An exposed loop that mixes acidic, basic and greasy side chains with bare backbone is an awkward thing to bind, because every polar group taken out of water needs a new partner. That was the problem posed by this site, a loop and its flanking helices on a winged helix-turn-helix domain-containing protein from Nonomuraea.

Target sequence: MADLDRRKPLWPQIFEDIKGQIERGELAPGDRVPGIHAIMSTYGVTNSTAQKALKALKEGGWAEGWSGSGTFVVEHPPIEPAE

Starting nanobody: QVQLVESGGGLVQAGGSLRLSCAASRRTDSGYAMAWFRQAPGKEREFVAKISWSGRSITYGDSVKGRFTISRDKGKNTVYLQMDSLKPEDTAVYYCAAQEGLFSDNDPSVFQYWGQGTQVTVSS

Predicted starting complex, target first:
Amino acid sequence: MADLDRRKPLWPQIFEDIKGQIERGELAPGDRVPGIHAIMSTYGVTNSTAQKALKALKEGGWAEGWSGSGTFVVEHPPIEPAE
Amino acid sequence: QVQLVESGGGLVQAGGSLRLSCAASRRTDSGYAMAWFRQAPGKEREFVAKISWSGRSITYGDSVKGRFTISRDKGKNTVYLQMDSLKPEDTAVYYCAAQEGLFSDNDPSVFQYWGQGTQVTVSS
């Protein structure tokens, strides 16, 4: 996983890392994104930081939660043509 | 609480083939990237192969590239490892593992769920 710059806010970096995977097609519709605990343990961050990163993915239209099942890449993420 | 069960291990002659299976216990345990690791006596656990749920991302360890193929059947919630051109060096316990998301680091620590392992022995 990419190293975080701990001198800067952490959740946007986690958000961009996962968003980038979706944009590149490495994560595709139906794949899980990491849940809160997976983010916390893998990136070494707090629950609050992990929640913010996941919230950003959901609000941005990249992922959606399924009650009791986890968080998944949406069917039609907002992938832009190469700019 | 994903439970993973490996099967298909056994004894095979060098140059032969074997197919391993890893089943998730519940059909609702979808969306996970699944991987194979192996551990020979006296050696560290080695990454073998990984496949995302969608199948869009597949990665192999250098020692098995070109000989092993990972695939999955979403309907059975099962991942397979086809092992061809087997060598005595492939002798190991093979473990199935699952992770949420898709981490580029294939260290065992980024996998949340593990099977019990199945023995593969390749005779010369």

Both chains are numbered sequentially, so the nanobody positions follow no antibody scheme. Every structure and effect described here was computed, and none was measured.

In the starting model, CDR1 met the target's R32, CDR2 lay along its A28, G30 and D31, and CDR3 reached from the same loop to the helices. Each trial altered the nanobody and was compared with the baseline, meaning the best design up to then.

## Trial 1: S30M/E100L

S30M/E100L was predicted to diminish binding sharply. S30 in CDR1 had made a backbone hydrogen bond to the target's R32, and E100 in CDR3 had bonded to the backbone of its G35. Leucine cannot replace that side-chain bond, but the variant had no reliable placement, and neither swap could be blamed individually.

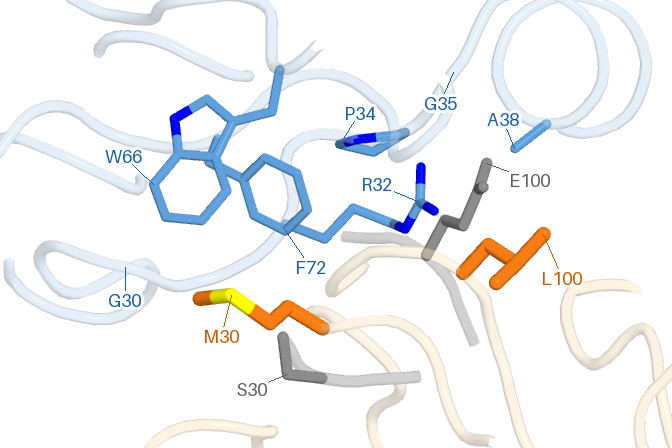
S30M/E100L near the target's R32, P34 and G35, with old side chains gray, new ones orange and target residues blue. Dashes in these pictures mark polar contacts in a single prediction; a bond that most other predictions lack is treated as absent in the text.

## Trial 2: L102R/F103V

With L102R/F103V, predicted affinity was much lower. In CDR3, L102 had rested on the target's E26 and L27 and made a backbone bond to Q21, while F103 covered its M1, P34, T42 and Y43. No convincing complex emerged. Putting a charge against the greasy L27 may have been costly, though the simultaneous loss of the ring left the cause open.

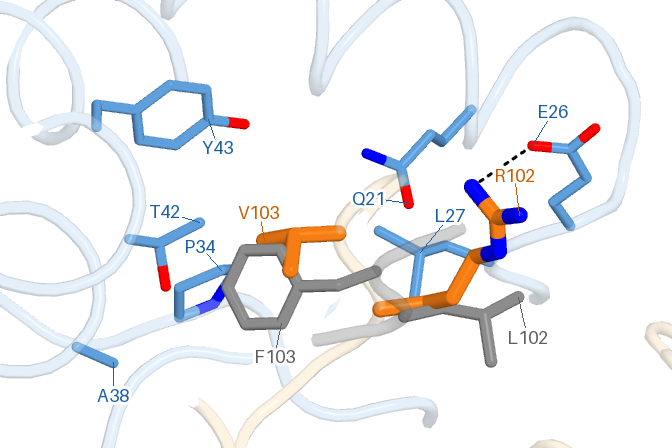
L102R/F103V with the target's Q21, E26, L27, P34, T42 and Y43.

## Trial 3: G101A

G101A scored far below the baseline. This CDR3 glycine had paired backbone to backbone with the target's R32, and one added methyl left the model unsure where the nanobody sat. The close approach probably needed either glycine's tiny size or its unusual freedom of backbone angles.

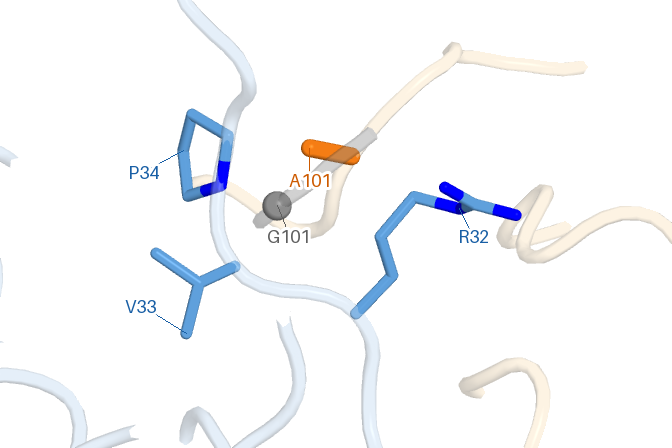
G101A beside the target's R32, V33 and P34.

## Trial 4: Y32E

Predicted affinity fell a long way with Y32E. The CDR1 tyrosine had lain against the target's R32, and the variant could not be placed reliably. Glutamate looks like a natural partner for arginine, but it apparently could not replace the broad face of an aromatic ring.

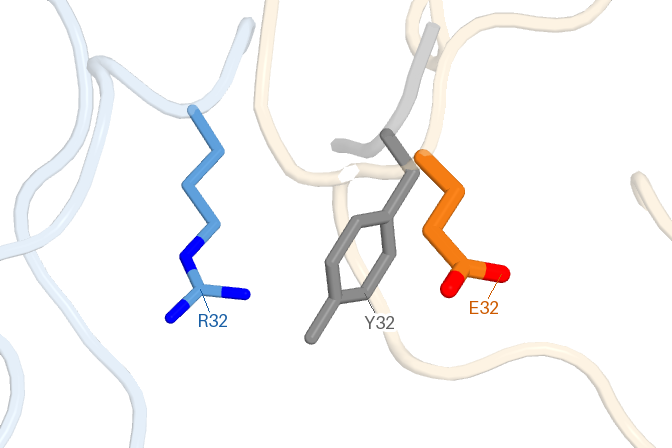
Y32E and the target's R32.

## Trial 5: S104R

S104R was predicted to boost binding and became the baseline. The CDR3 serine had hydrogen-bonded to the backbone of the target's M1. Arginine instead formed a salt bridge with the target's E26, and S57 in CDR2 gained a bond to the E26 backbone. These gains seemingly outweighed having a like charge, the target's R24, close by.

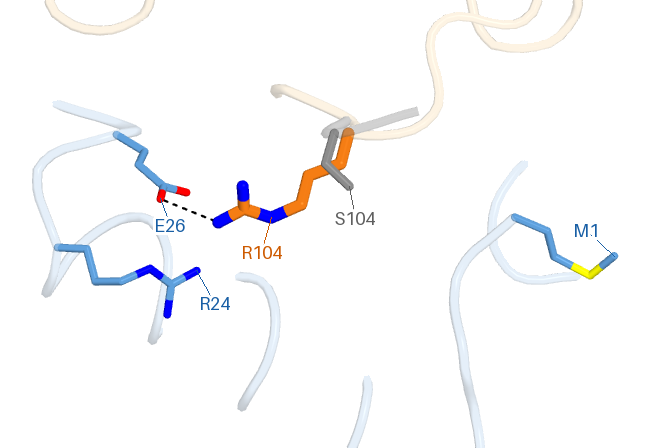
S104R with the target's M1, R24 and E26.

## Trial 6: S54Q/D105L

S54Q/D105L scored well below the new baseline. In CDR2, glutamine kept the backbone bond to the target's D31 and touched G30, but lost serine's additional bond to D31. In CDR3, L105 reached the target's A2, where aspartate had held no lasting contact.

Elsewhere, the nanobody's E100 picked up A38, and its L102 traded Q21 and E26 for T42 and Y43, while W53 left G30. The new packing apparently did not repay the losses, although the two swaps could not be separated.

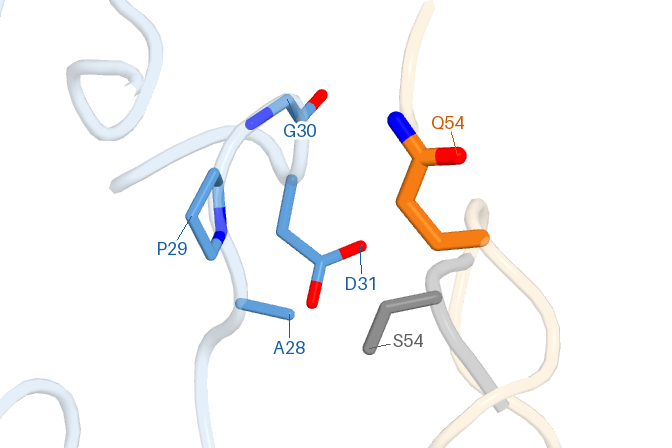
S54Q near the target's A28, G30 and D31.

## Trial 7: Y32P

Y32P was predicted to weaken binding greatly, and it gave no trustworthy complex. Proline removed the ring that had lain on the target's R32. It also restricts the backbone, which may have disturbed the neighbouring CDR1 bonds to that arginine.

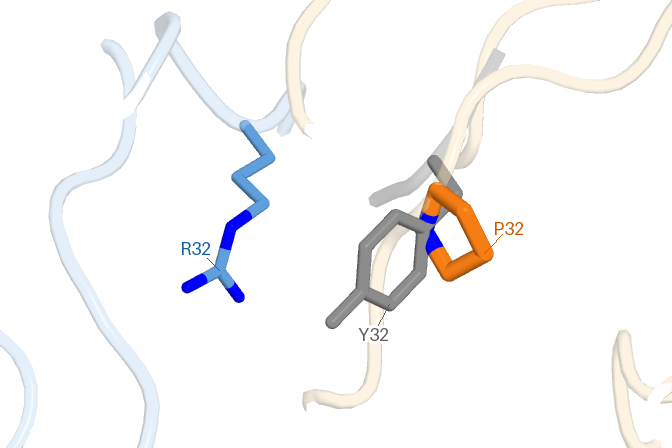
Y32P next to the target's R32.

## Trial 8: L102I

For L102I, predicted affinity was lower. Isoleucine still sat on the target's E26 and L27, but the backbone bond to Q21 disappeared, as did the salt bridge from the nanobody's R104 to E26. Branching next to the backbone may have nudged CDR3 out of position despite the unchanged side-chain size.

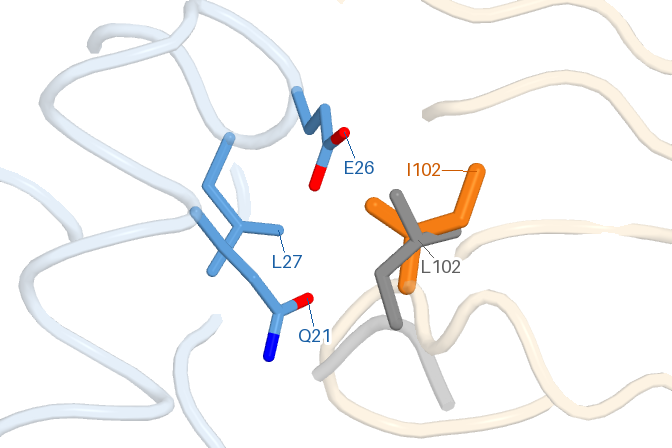
L102I with the target's Q21, E26 and L27.

## Trial 9: G31E

G31E came out far below the baseline. This CDR1 glycine had shared a main-chain hydrogen bond with the target's R32, and the variant had no dependable docking position. A glutamate may have crowded that close approach, or been repelled by the target's adjacent D31.

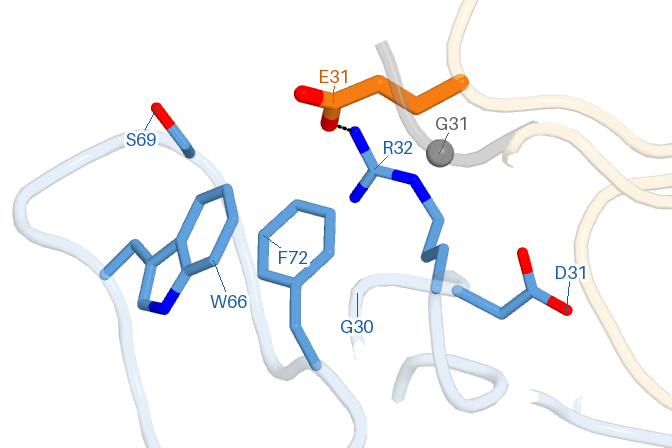
G31E among the target's G30, D31, R32, W66 and F72.

## Trial 10: G101R/D105L

Predicted affinity was far lower for G101R/D105L, and the binding mode became uncertain. The nanobody's D105 had lacked a stable contact, whereas G101 had paired with the backbone of the target's R32. Since alanine alone had been too much at 101, a bulky arginine beside another arginine was the likelier cause.

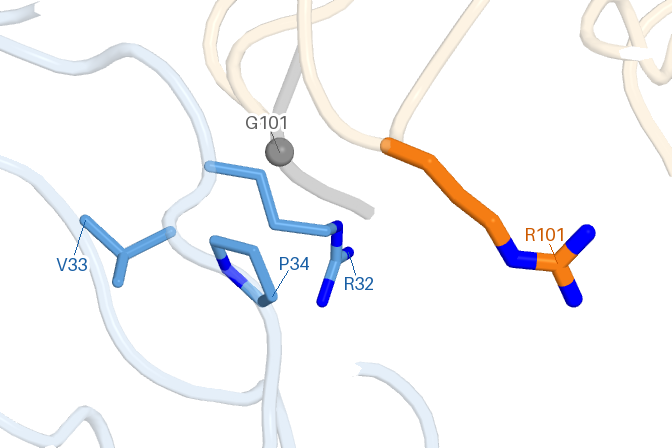
G101R beside the target's R32, V33 and P34.

## Trial 11: S52G/S54T

S52G/S54T was predicted to diminish binding severely. In CDR2, S52 had only grazed the target's E26 and D31, while S54 was hydrogen-bonded to D31. Threonine retains a hydroxyl, yet no clear complex formed in the model. Its methyl may have spoiled the fit, or the glycine may have loosened the loop.

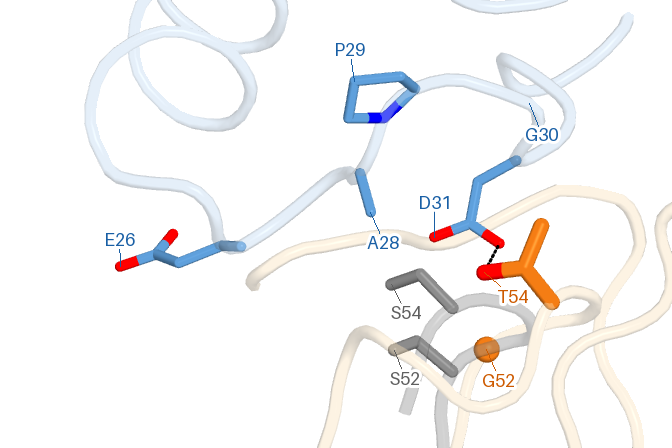
S52G/S54T near the target's E26, G30 and D31.

## Trial 12: W53D

W53D scored far below the baseline and could not be positioned with confidence. The CDR2 tryptophan had covered the target's G30 and D31 and made a backbone bond to D31. Aspartate gave up that flat surface and brought an acid next to an acid, both plausible penalties.

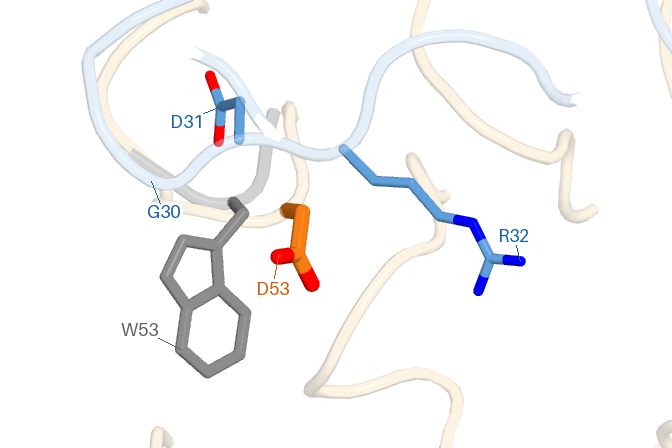
W53D with the target's G30, D31 and R32.

## Trial 13: G101P

With G101P, predicted affinity dropped steeply, and the model found no settled placement. Proline adds bulk, locks the backbone and lacks an amide hydrogen, any of which could have broken glycine's pairing with the target's R32.

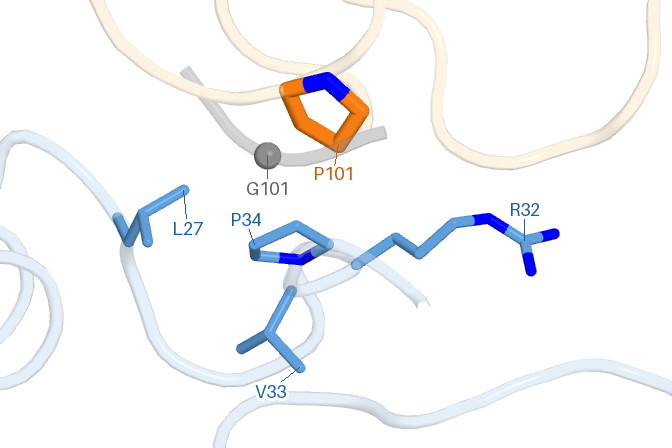
G101P near the target's L27, R32, V33 and P34.

## Trial 14: T28F/Y32F

T28F/Y32F scored much below the baseline. In CDR1, F32 still lay on the target's R32, while F28 lost threonine's faint contact with it. The nanobody's E100 gained a salt bridge to R32 and contact with P34, and its F103 reached A38, but S57 lost its bond to the target's E26.

These contacts did not explain so large a drop. The missing tyrosine hydroxyl or an exposed ring at 28 could have been responsible.

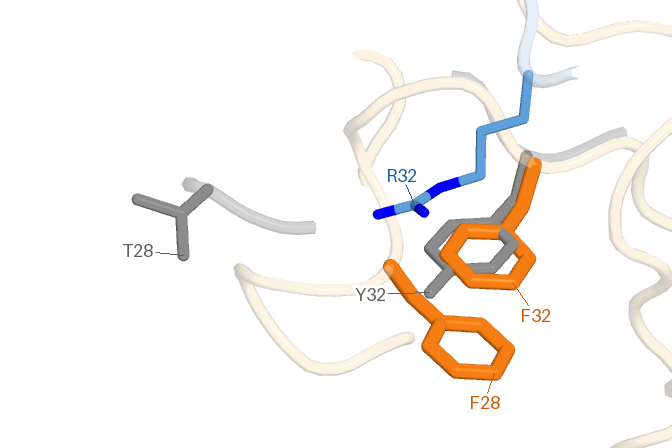
T28F/Y32F and the target's R32.

## Trial 15: Y32K

Y32K was predicted to cut binding heavily, leaving no credible complex. Lysine replaced the ring on the target's R32 with a flexible chain of like charge. Glutamate had also fared badly here, so the lost tyrosine probably mattered more than the sign of the charge.

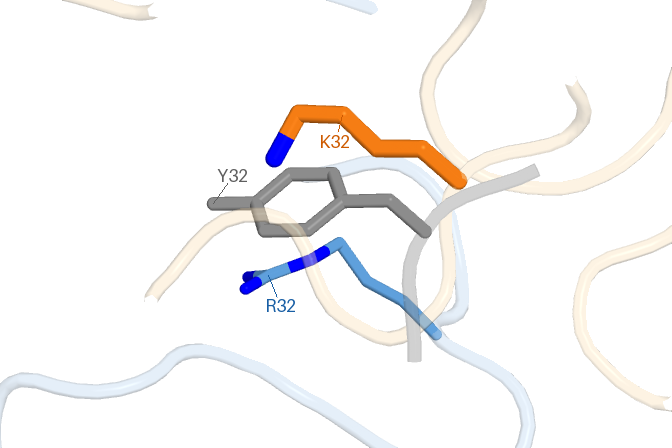
Y32K beside the target's R32.

## Trial 16: R104Y

Predicted affinity was much lower with R104Y. Tyrosine leaned on the target's M1 and escaped the repulsion from R24, but it gave up the salt bridge to E26, and the nanobody's S57 lost its E26 backbone bond. This suggested that engaging E26 was worth more than packing on the target's N-terminus.

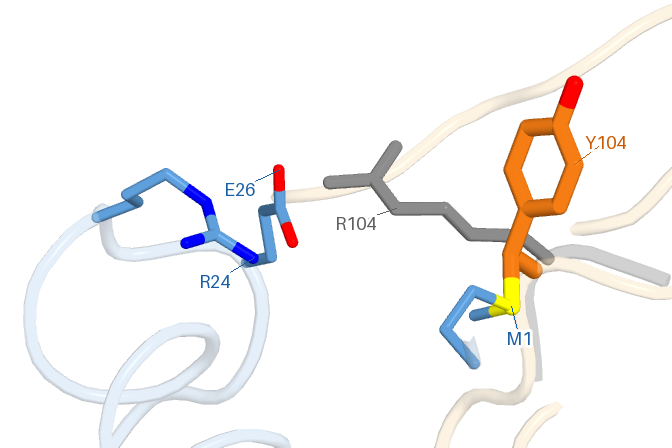
R104Y with the target's M1, R24 and E26.

## Trial 17: S52G/S54Y

S52G/S54Y landed far below the baseline, without a reliable binding mode. A large ring replaced the small serine bonded to the target's D31, and position 52 lost its light touch on E26 and D31. Crowding at 54 was plausible, but every swap there had come with a second change.

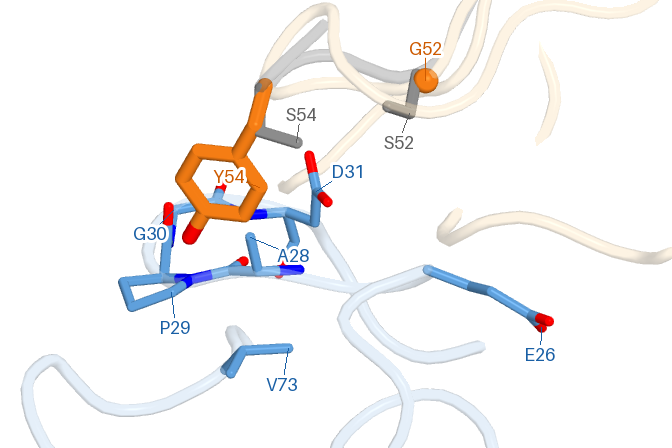
S52G/S54Y laid onto the earlier design's pose, near the target's E26, G30 and D31.

## Trial 18: L102F/D107P

L102F/D107P was predicted to boost binding, and both swaps joined the baseline. F102 kept the backbone bond to the target's Q21 and the contact with L27, though it no longer rested on E26. The nanobody's S57 now did so, and its E100 gained packing and a salt bridge with the target's R32.

Neither residue at 107 held a lasting contact. Proline may have stiffened CDR3, or the ring may have seated it better, but neither swap was tested alone.

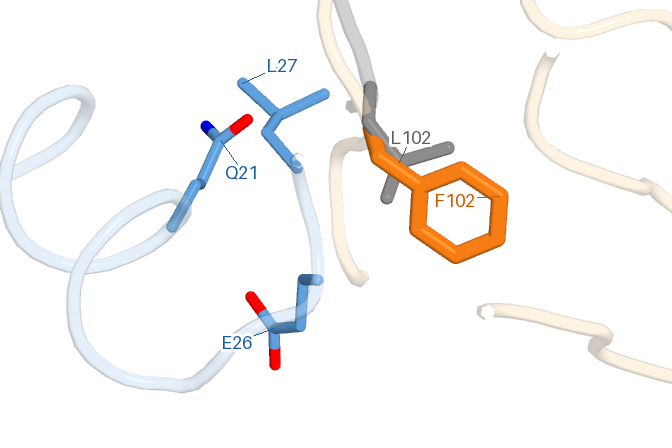
L102F with the target's Q21, E26 and L27.

## Trial 19: F103S

F103S scored above the baseline and was kept. Phenylalanine had covered the target's P34, T42 and Y43, whereas serine only brushed T42. The nanobody's S57 also stopped packing on E26, and its F102 on L27. These losses did not explain the gain, though a smaller residue may have let CDR3 settle with less strain.

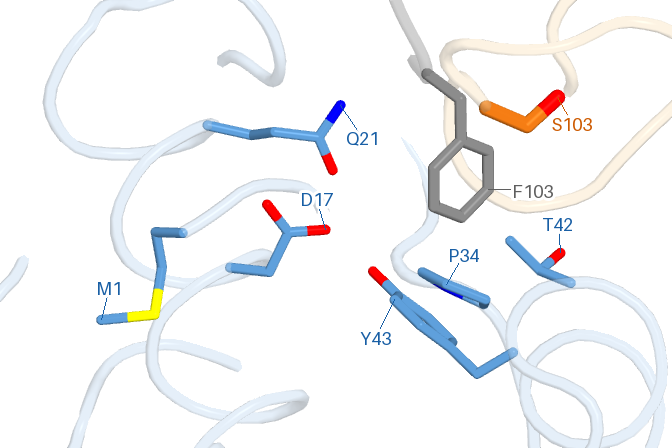
F103S near the target's P34, T42 and Y43.

## What the predictions favored

The best design carried L102F/F103S/S104R/D107P. It had a confidently modelled interface, and its predicted affinity was far higher than the start's.

Final nanobody: QVQLVESGGGLVQAGGSLRLSCAASRRTDSGYAMAWFRQAPGKEREFVAKISWSGRSITYGDSVKGRFTISRDKGKNTVYLQMDSLKPEDTAVYYCAAQEGFSRDNPPSVFQYWGQGTQVTVSS

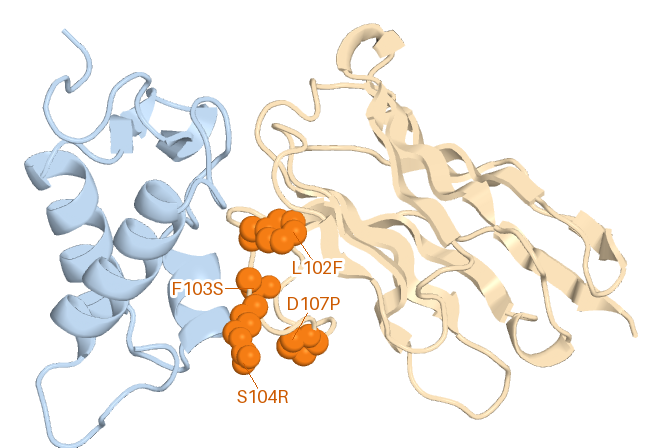
The final complex, with the target pale blue, the nanobody pale orange and side chains that differ from the start as orange spheres.

The target's R32 was the centre of the modelled interface. The nanobody's S30, G31 and G101 bonded to it through their backbones, Y32 lay against it, and E100 formed a salt bridge with it while also reaching P34 and G35. The predictions favored glycine at 31 and 101, tyrosine at 32 and, less directly, an acid at 100.

Along the target's G30 and D31, they favored the broad ring of W53 and the small hydroxyl of S54, with R56 on A28 and S57 bonded to the E26 backbone. In CDR3, they favored leucine or phenylalanine at 102, its backbone bonded to the target's Q21, and serine over phenylalanine at 103, while V110 covered the target's S41 and T42. Arginine was preferred at 104, although its salt bridge to E26 was not among the final model's contacts.

The changes to avoid, by these predictions, were side chains at either glycine, charge or proline at 32, an acid at 53, isoleucine at 102 and tyrosine at 104. Extra hydrophobic contact was no guarantee of a better result, and every gain came from CDR3 swaps that left the backbone bonds to R32 in place.